# Nanobody variants against a bacterial helical surface

The target is the 5-bromo-4-chloroindolyl phosphate hydrolysis protein of Loigolactobacillus bifermentans, or possibly one domain of it.

Target sequence: MALVLGLLLHYYLKRKQPVDETVPTASPERLAHYRSLGMSNADIRFFRSTMQTAAQQIEQLETNMAAAPKLKAIELHDEPVQVSQATFKALVQTPQKLTVAADFLYRHLPRLVQLSQDYLAISQHTVKDKDTYTVLSESAALITELAQTLKADYQQVVADDQADLAVNMQLAREELAKANAEKEPSDNDRN

Starting nanobody binder, numbered sequentially along its chain: QVKLEESGGGLVQAGGSLRLSCAASGSLISIDSIGWFRQAPGKEREFVADINLINGNTYYADSVKGRFTIYRDNYKNTVYLQMNSLKPEDTAVYYCNAKHLFKSEGYWGQGTQVTVSS

Computed backbone of the complex, before any changes:
């Protein structure tokens, strides 16, 4: 009796734990890239699971923002879908930036998906009174604020790229100035 | 789910040009790259060209470098293969392929025939 219950509990606990097989594999080229960055198999599985969830949320956001005129207008002005896609691409290219994207991944993007879905559900009510339109207007304002917050999230993710470019530009300017000084006579020689 | 539809194939004389199109439908957020493979009768499918959707880098097989150009149009979700200076050896069915970020196998189109006559 105890051995049978122990085996049943073991199978029950195994079924509840995440299995590595539920995380999709990556292409050989993409895996080689992650390993070249020093990522362990556990790091790669965590990254892929996180980014797969983000991809699904961005797909849902794209559907939501296209589904009502007010949301389309917000996408035209503030581009939360395009900004989310750009942030996603930056993280895929540079997985170590995942740490600076936590607010985007776990707070702002999921909240924007939820708000846009709630907006659509209410906007499709057959009968709308004054309170309904007030809630829709306030929801659209919050959606706009979150879209602007996504821009700040993006800027944080790409901040290191801008800093790297600034350093490389400074190095290039110094190399060009050095080359030009070797080619030209000094001003003292001219005078 | 992504679907790929090729077009632009046909019959052309050697030295001529064709432009192949690969129209992608569905969300591309999880797609790493889109590219072209070709298969001549009795031969194995071979790589032709690829464009990475994450960083924009392009890659070519040695046999087509300098003659073929791959590029994309973000507004149409379409990847093009401009094929110049075509040779009879370029005769094949050309397949569009999309590599997935999270899966080891990607998506394939149905193919478009390119025939280059001498």
């Amino acid at each position: 009796m105890a051995l049978v219950l122990g085996l049943l509990l073991h199978y029950y606990l195994k079924r509840k734990q995440p299995v590595d097989e539920t995380v999709p594999t990556a292409s050989p080229e993409r895996l080689a890239h992650y390993r070249s960055l020093g990522m362990s198999n556990a790091d790669i599985r965590f990254f892929r699971s996180t980014m797969q969830t983000a991809a699904q949320q961005i797909e849902q956001l794209e559907t939501n923002m296209a589904a009502a005129p007010k949301l389309k207008a917000i996408e035209l002005h503030d581009e939360p879908v395009q900004v989310s896609q750009a942030t996603f691409k930056a993280l895929v290219q540079t997985p170590q930036k995942l740490t600076v994207a936590a607010d985007f991944l776990y707070r702002h993007l999921p909240r924007l998906v939820q708000l846009s879905q709630d907006y659509l559900a209410i906007s499709q009510h057959t009968v709308k009174d004054k309170d309904t339109y007030t809630v829709l207007s306030e929801s659209a304002a919050l959606i706009t604020e979150l879209a602007q917050t996504l821009k700040a999230d993006y800027q944080q993710v790409v901040a290191d790229d801008q800093a790297d470019l600034a350093v490389n530009m400074q190095l290039a300017r110094e190399e060009l100035a050095k080359a030009n000084a070797e080619k030209e006579p000094s001003d003292n020689d001219r005078n | 789910q992504v679907k790929l539809e090729e077009s632009g194939g046909g019959l052309v004389q050697a030295g001529g040009s064709l432009r192949l199109s690969c129209a992608a439908s569905g969300s591309l957020i999880s797609i790493d790259s889109i590219g072209w493979f070709r298969q001549a009768p009795g031969k194995e499918r071979e790589f032709v060209a690829d464009i990475n959707l994450i960083n924009g880098n392009t890659y070519y097989a040695d046999s087509v470098k300098g003659r073929f150009t791959i590029y994309r149009d973000n507004y149409k979700n379409t990847v093009y293969l401009q094929m110049n200076s075509l040779k009879p050896e370029d005769t094949a069915v050309y397949y569009c392929n999309a590599k997935h970020l999270f899966k080891s196998e990607g998506y394939w189109g149905q193919g478009t025939q390119v025939t280059v006559s001498s």

Every structure and binding effect described here is a computational prediction, not a measurement.

## S27R/D32N/F102L/S104R

Does the S27R/D32N/F102L/S104R variant bind more tightly than its parent sequence, the starting nanobody? No, it is predicted to bind far less tightly and cannot be placed reliably. In the parent, binder S27 rests against target E59, D32 forms a salt bridge with target R30, and F102 lies against target R48, M51, Q52 and F88, while S104 only grazes target T25. With several contacts disturbed together, no single change can be blamed.

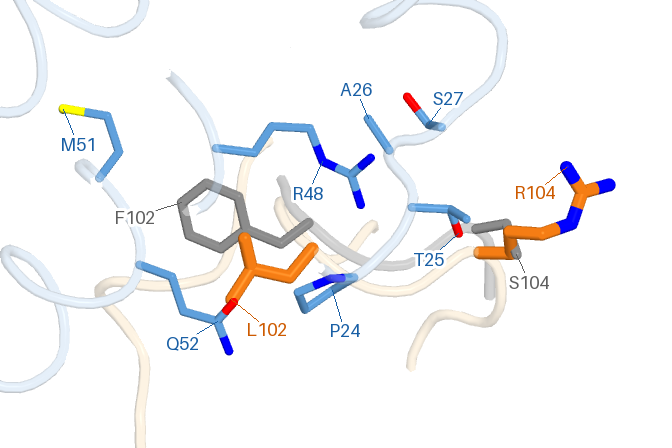
F102L and S104R, laid onto the parent's pose near target P24, T25, R48 and M51, with old side chains gray, new ones orange and target residues blue. Each close-up shows one of several predicted models, with close polar atoms joined by dashes; the text goes by what most predictions agree on, which may be fewer bonds.

## I54D

Is binding increased, decreased or unchanged by I54D? Greatly decreased, the prediction says, with no dependable pose. Binder I54, in CDR2, sits against target K89 and V92. Aspartate could in principle pair with the lysine, but losing a nonpolar contact and placing a charge beside valine probably cost more.

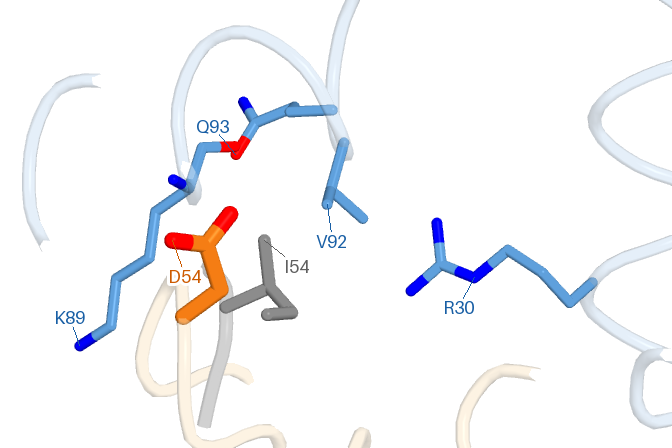
I54D, laid onto the parent's pose near target R30, K89, V92 and Q93.

## L101G

With L101G, would the complex be more or less stable? Much less stable in the model, and its geometry becomes uncertain. Binder L101, in CDR3, covers the hydrophobic target residues F88 and V92. Glycine has no side chain to cover them and may also loosen the loop.

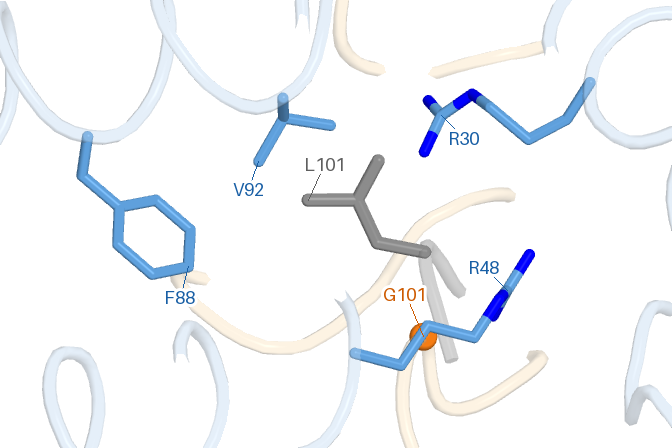
L101G near target R30, R48, F88 and V92.

## N52D

After N52D, does the binder attach better than before? Yes, it is predicted to attach better. Binder N52, in CDR2, only brushes target R30, whereas the similarly sized aspartate forms a salt bridge with it, the likely source of the gain. The pose also shifts: binder D32 gains a hydrogen bond to target S27, I54 meets target R30, and K99 meets target A26. This variant becomes the parent sequence.

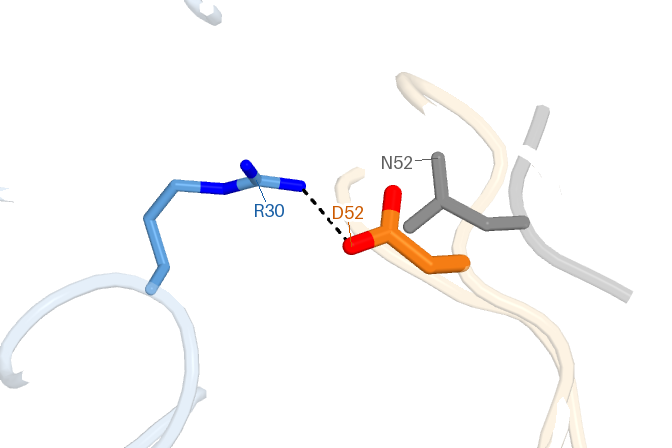
N52D beside target R30.

## S27K/D32W/H100F/L101D

Does S27K/D32W/H100F/L101D bind more tightly than the parent sequence? No, predicted binding is far weaker, and no trustworthy pose emerges. Binder S27 had touched target E59, and H100 had skimmed target A26. Tryptophan cannot keep D32's salt bridge to target R30, and L101D puts a charge where leucine covered target F88 and V92. Either could hurt, but the variant does not separate them.

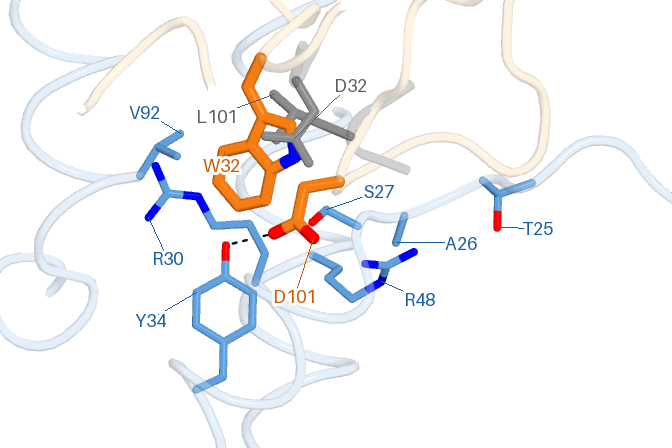
L101D and D32W near target S27, R30, R48 and V92.

## H100Y

Does H100Y increase binding, decrease it or leave it unchanged? Computed binding decreases. This CDR3 position makes little contact either way: histidine grazes target A26, and tyrosine grazes target T25. However, the pose shifts and binder F102 loses its backbone hydrogen bond to target R48, suggesting an indirect effect through the loop's placement.

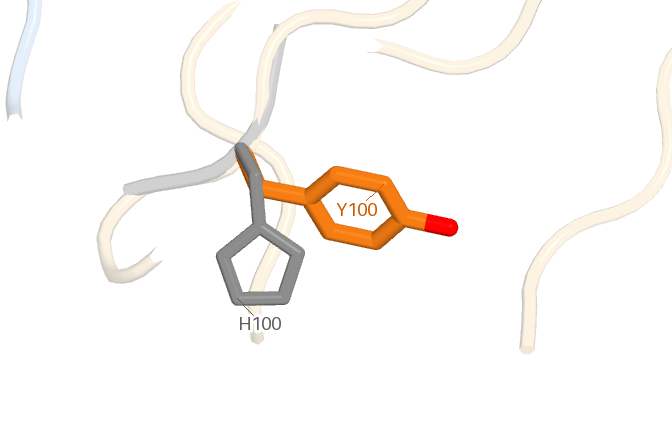
H100Y, with the old binder laid onto the new pose and no target residue close enough to draw.

## D32M

If D32M went into the binder, would the complex be more or less stable? It is expected to be much less stable, with no reliable placement. Binder D32, in CDR1, hydrogen-bonds to target S27 and pairs with target R30. Uncharged methionine is suited to neither job, and the aspartate at binder position 52 evidently cannot compensate.

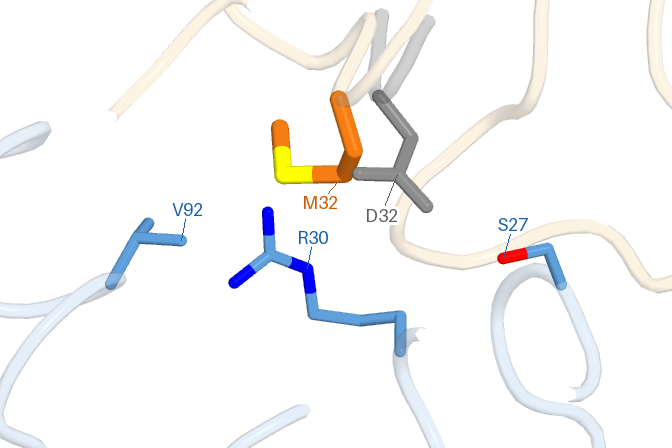
D32M near target S27, R30 and V92.

## Y59R

Does the binder attach better after Y59R? Yes, modelled attachment improves. Binder Y59, in CDR2, has no lasting contact with the target, but the long, positive arginine reaches target E29 and forms a salt bridge. That apparently outweighs the loss of a backbone hydrogen bond from binder L101 to target R48. The parent sequence now carries N52D/Y59R.

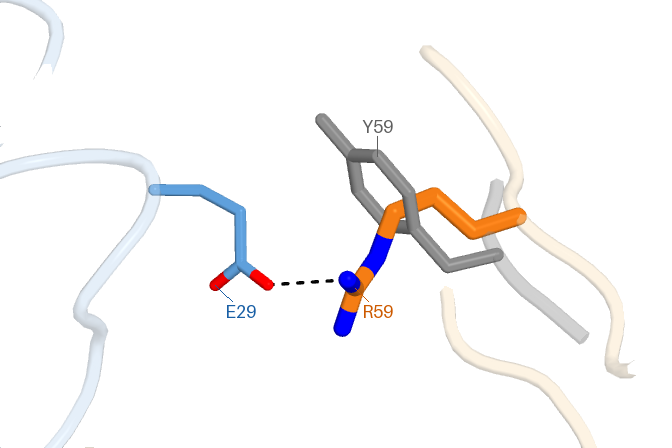
Y59R beside target E29.

## S30N/L53E/F102L/S104A

Is S30N/L53E/F102L/S104A a tighter binder than the parent sequence? No, it is predicted to be far weaker. Binder N30 gains a hydrogen bond to target E59, but E53 loses the backbone hydrogen bond to target K89, L102 loses target M51 and F88, and A104 loses target P24. Binder K99 and K103 also let go of target A26. The losses seem to dominate, though their shares are unknown.

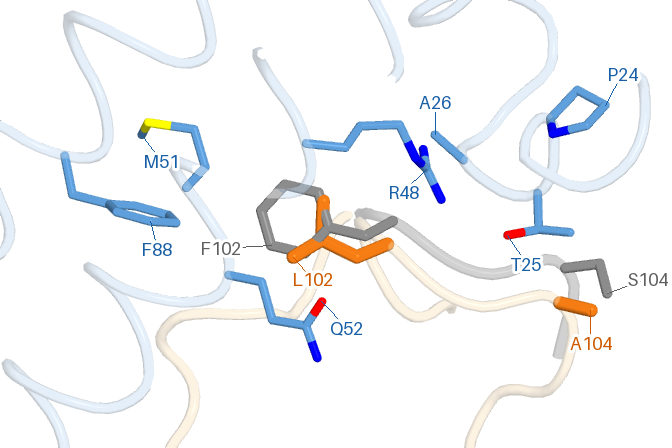
F102L and S104A near target P24, A26, R48, M51 and F88.

## I54H/R59I/F102E/S104F

Is binding increased, decreased or unchanged with I54H/R59I/F102E/S104F? Sharply decreased in the prediction, which settles on no convincing pose. Polar side chains replace the binder's hydrophobic I54 and F102, isoleucine cannot keep R59's salt bridge to target E29, and a bulky ring replaces S104 beside target P24. Any of these could contribute.

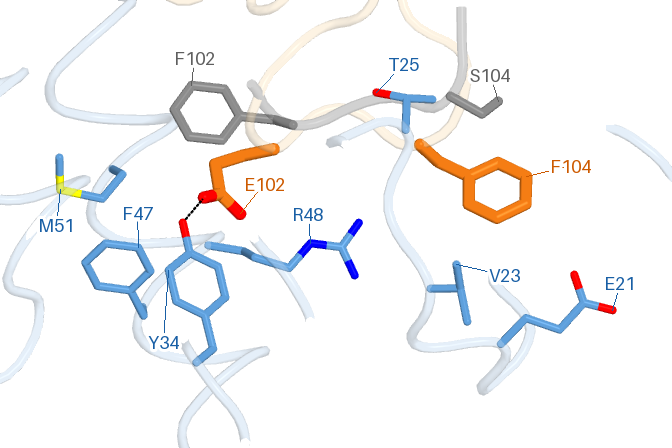
F102E and S104F near target V23, T25, F47, R48 and M51.

## D32I/I54L/L101A/S104T

Would D32I/I54L/L101A/S104T make the complex more or less stable? Far less stable, as computed, and the pose is unresolved. The variant removes binder D32's charge next to target R30 and shortens L101 over target F88 and V92. It also reshapes binder positions 54 and 104, but whether these milder changes are tolerable alone remains unknown.

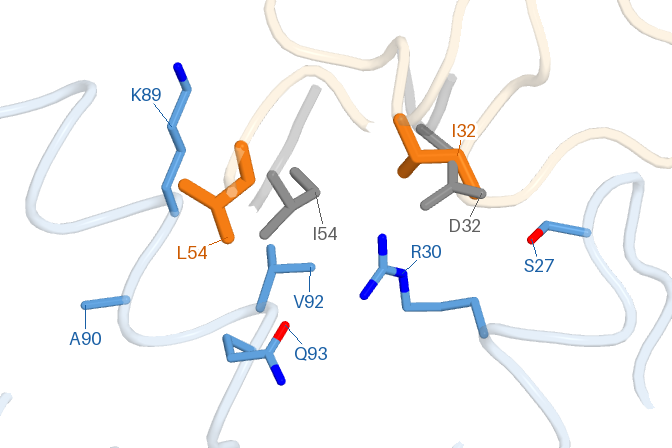
I54L and D32I, laid onto the parent's pose near target S27, R30, K89 and V92.

## L101V

After L101V, does the binder attach better? No, it is predicted to attach much less well. Valine loses target F88 and only skims V92 and A26, while binder I54 loses target Q93 and K99 loses target A26. Together with L101G, this suggests that the site needs leucine's reach as well as its nonpolar character.

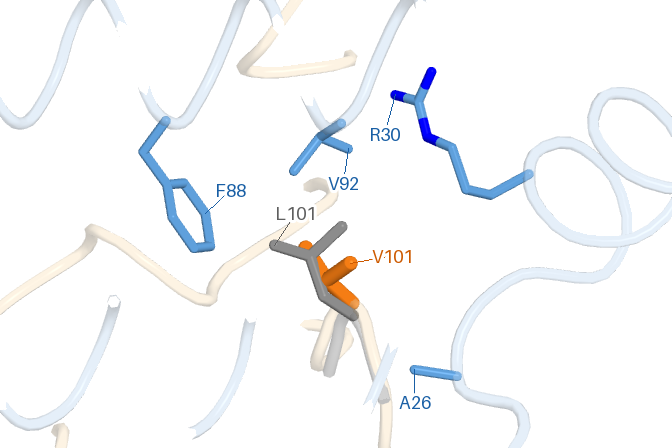
L101V near target A26, R30, F88 and V92.

## F102L

Does F102L alone bind more tightly than the parent sequence? No, its predicted binding is far weaker. Leucine keeps target R48, M51 and Q52, but loses F88 and the backbone hydrogen bond to R48. Binder K99 and K103 also lose their hold on target A26. The phenylalanine ring may both bridge two target helices and position the rest of CDR3.

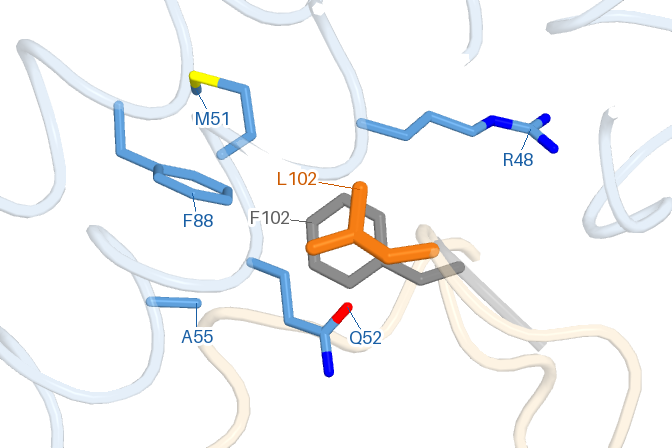
F102L near target R48, M51, Q52, A55 and F88.

## F102N

Does F102N increase binding, decrease it or leave it unchanged? It decreases modelled binding, though less than F102L does. Asparagine loses target M51, Q52 and F88, and binder K99 and K103 again release target A26. However, it hydrogen-bonds to target R48, while binder L101 gains contact with target R30 and a backbone hydrogen bond to R48. These gains may soften the loss, so hydrophobicity alone does not explain this position.

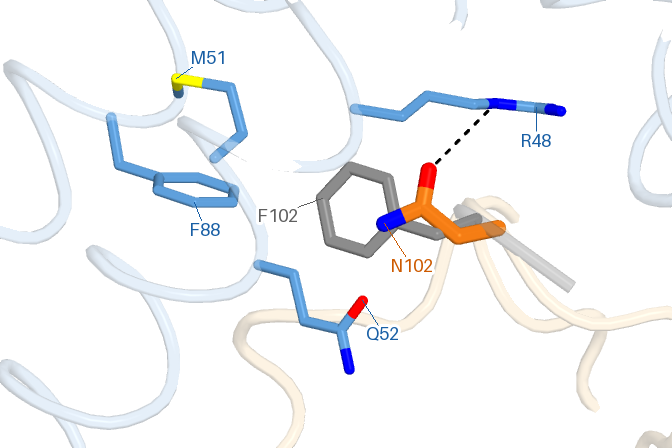
F102N near target R48, M51, Q52 and F88.

## L53M

With L53M, would the complex be more or less stable? About equally stable, by prediction. Binder L53 hydrogen-bonds to target K89 through its backbone, whereas methionine only brushes that residue. Neither that bond nor the leucine side chain appears essential, and the parent sequence is kept.

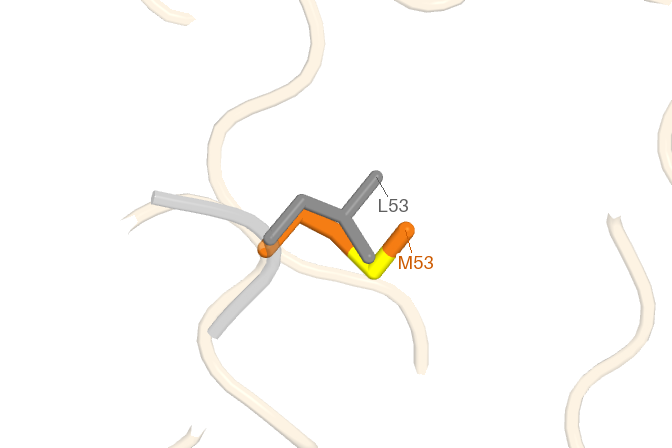
L53M, with no target residue close enough to draw.

## S104W

Does the binder attach better with S104W? No, it is expected to attach about as before. Tryptophan extends the serine's contact with target P24 to T22 and V23, and binder H100 and L101 gain backbone hydrogen bonds to target A26 and R48, respectively. The contacts do not explain the lack of benefit, and the change is not kept.

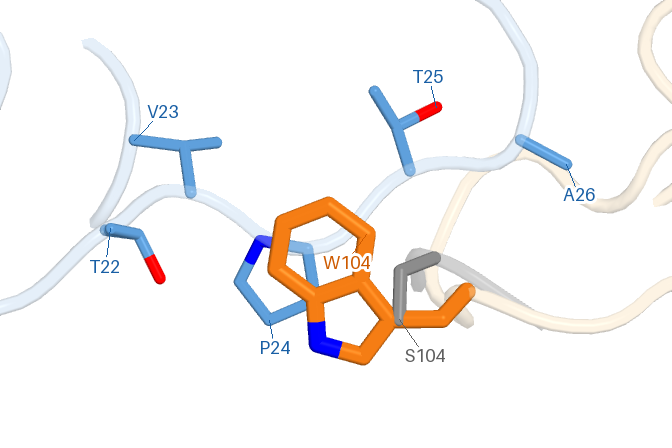
S104W beside target T22, V23, P24, T25 and A26.

## L53Y/K103L/S104P/G106V

Does L53Y/K103L/S104P/G106V bind more tightly than the parent sequence? Yes, tighter binding is predicted. Binder P104 lies against target T25 as well as P24, and V106 newly grazes target A26. Binder Y53 and L103 make only light contacts, giving up backbone hydrogen bonds to target K89 and A26, and binder S27 no longer nestles against target E59. Proline may stiffen CDR3 in a useful shape, but no change can be credited individually. All four enter the parent sequence.

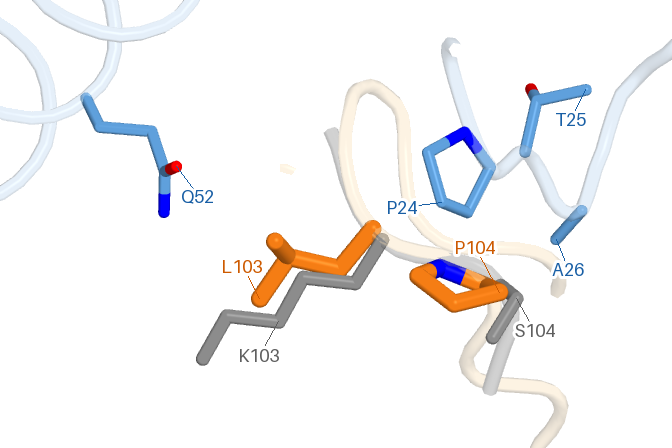
S104P and K103L near target P24, T25, A26 and Q52.

## I29N/S30T/F102L/E105V

Is binding increased, decreased or unchanged by I29N/S30T/F102L/E105V? The model shows a large decrease. Binder I29 spans target A55, E59, Q85 and F88, whereas asparagine keeps only Q85, with a hydrogen bond. Binder L102 again loses target F88, and positions 30 and 105 stay marginal. Since F102L alone is very damaging in an earlier parent, the cost of I29N is uncertain.

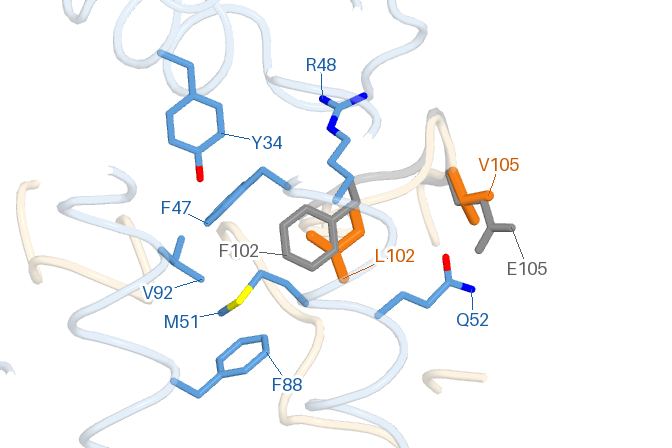
F102L and E105V near target R48, M51, Q52 and F88.

## What this target wants from a binder

The best design carries N52D/L53Y/Y59R/K103L/S104P/G106V. It is predicted to bind far better than the starting nanobody, with a confidently modelled interface.

Its sequence is: QVKLEESGGGLVQAGGSLRLSCAASGSLISIDSIGWFRQAPGKEREFVADIDYINGNTRYADSVKGRFTIYRDNYKNTVYLQMNSLKPEDTAVYYCNAKHLFLPEVYWGQGTQVTVSS

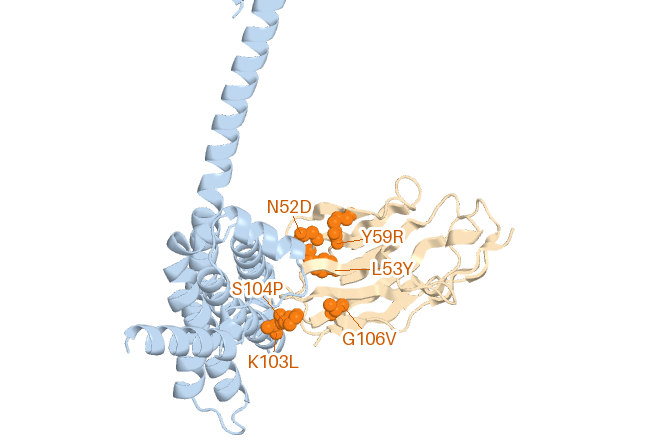
The whole final complex, with the target pale blue, the binder pale orange and side chains that differ from the start as orange spheres.

The predictions favor hydrophobic side chains of the right shape over target F88 and V92: leucine at binder position 101, phenylalanine at 102 and isoleucine at 54. Binder I29 covers the same patch, though it is never changed alone.

Beside that patch, they favor complementary charges: aspartates at binder positions 32 and 52 for target R30, and arginine at 59 for target E29. Binder positions 53 and 104 are more permissive, with tyrosine and proline favored as part of a combined change.

They argue against shrinking binder L101, replacing the F102 ring, making position 54 acidic, removing the charge at 32 or putting tyrosine at 100.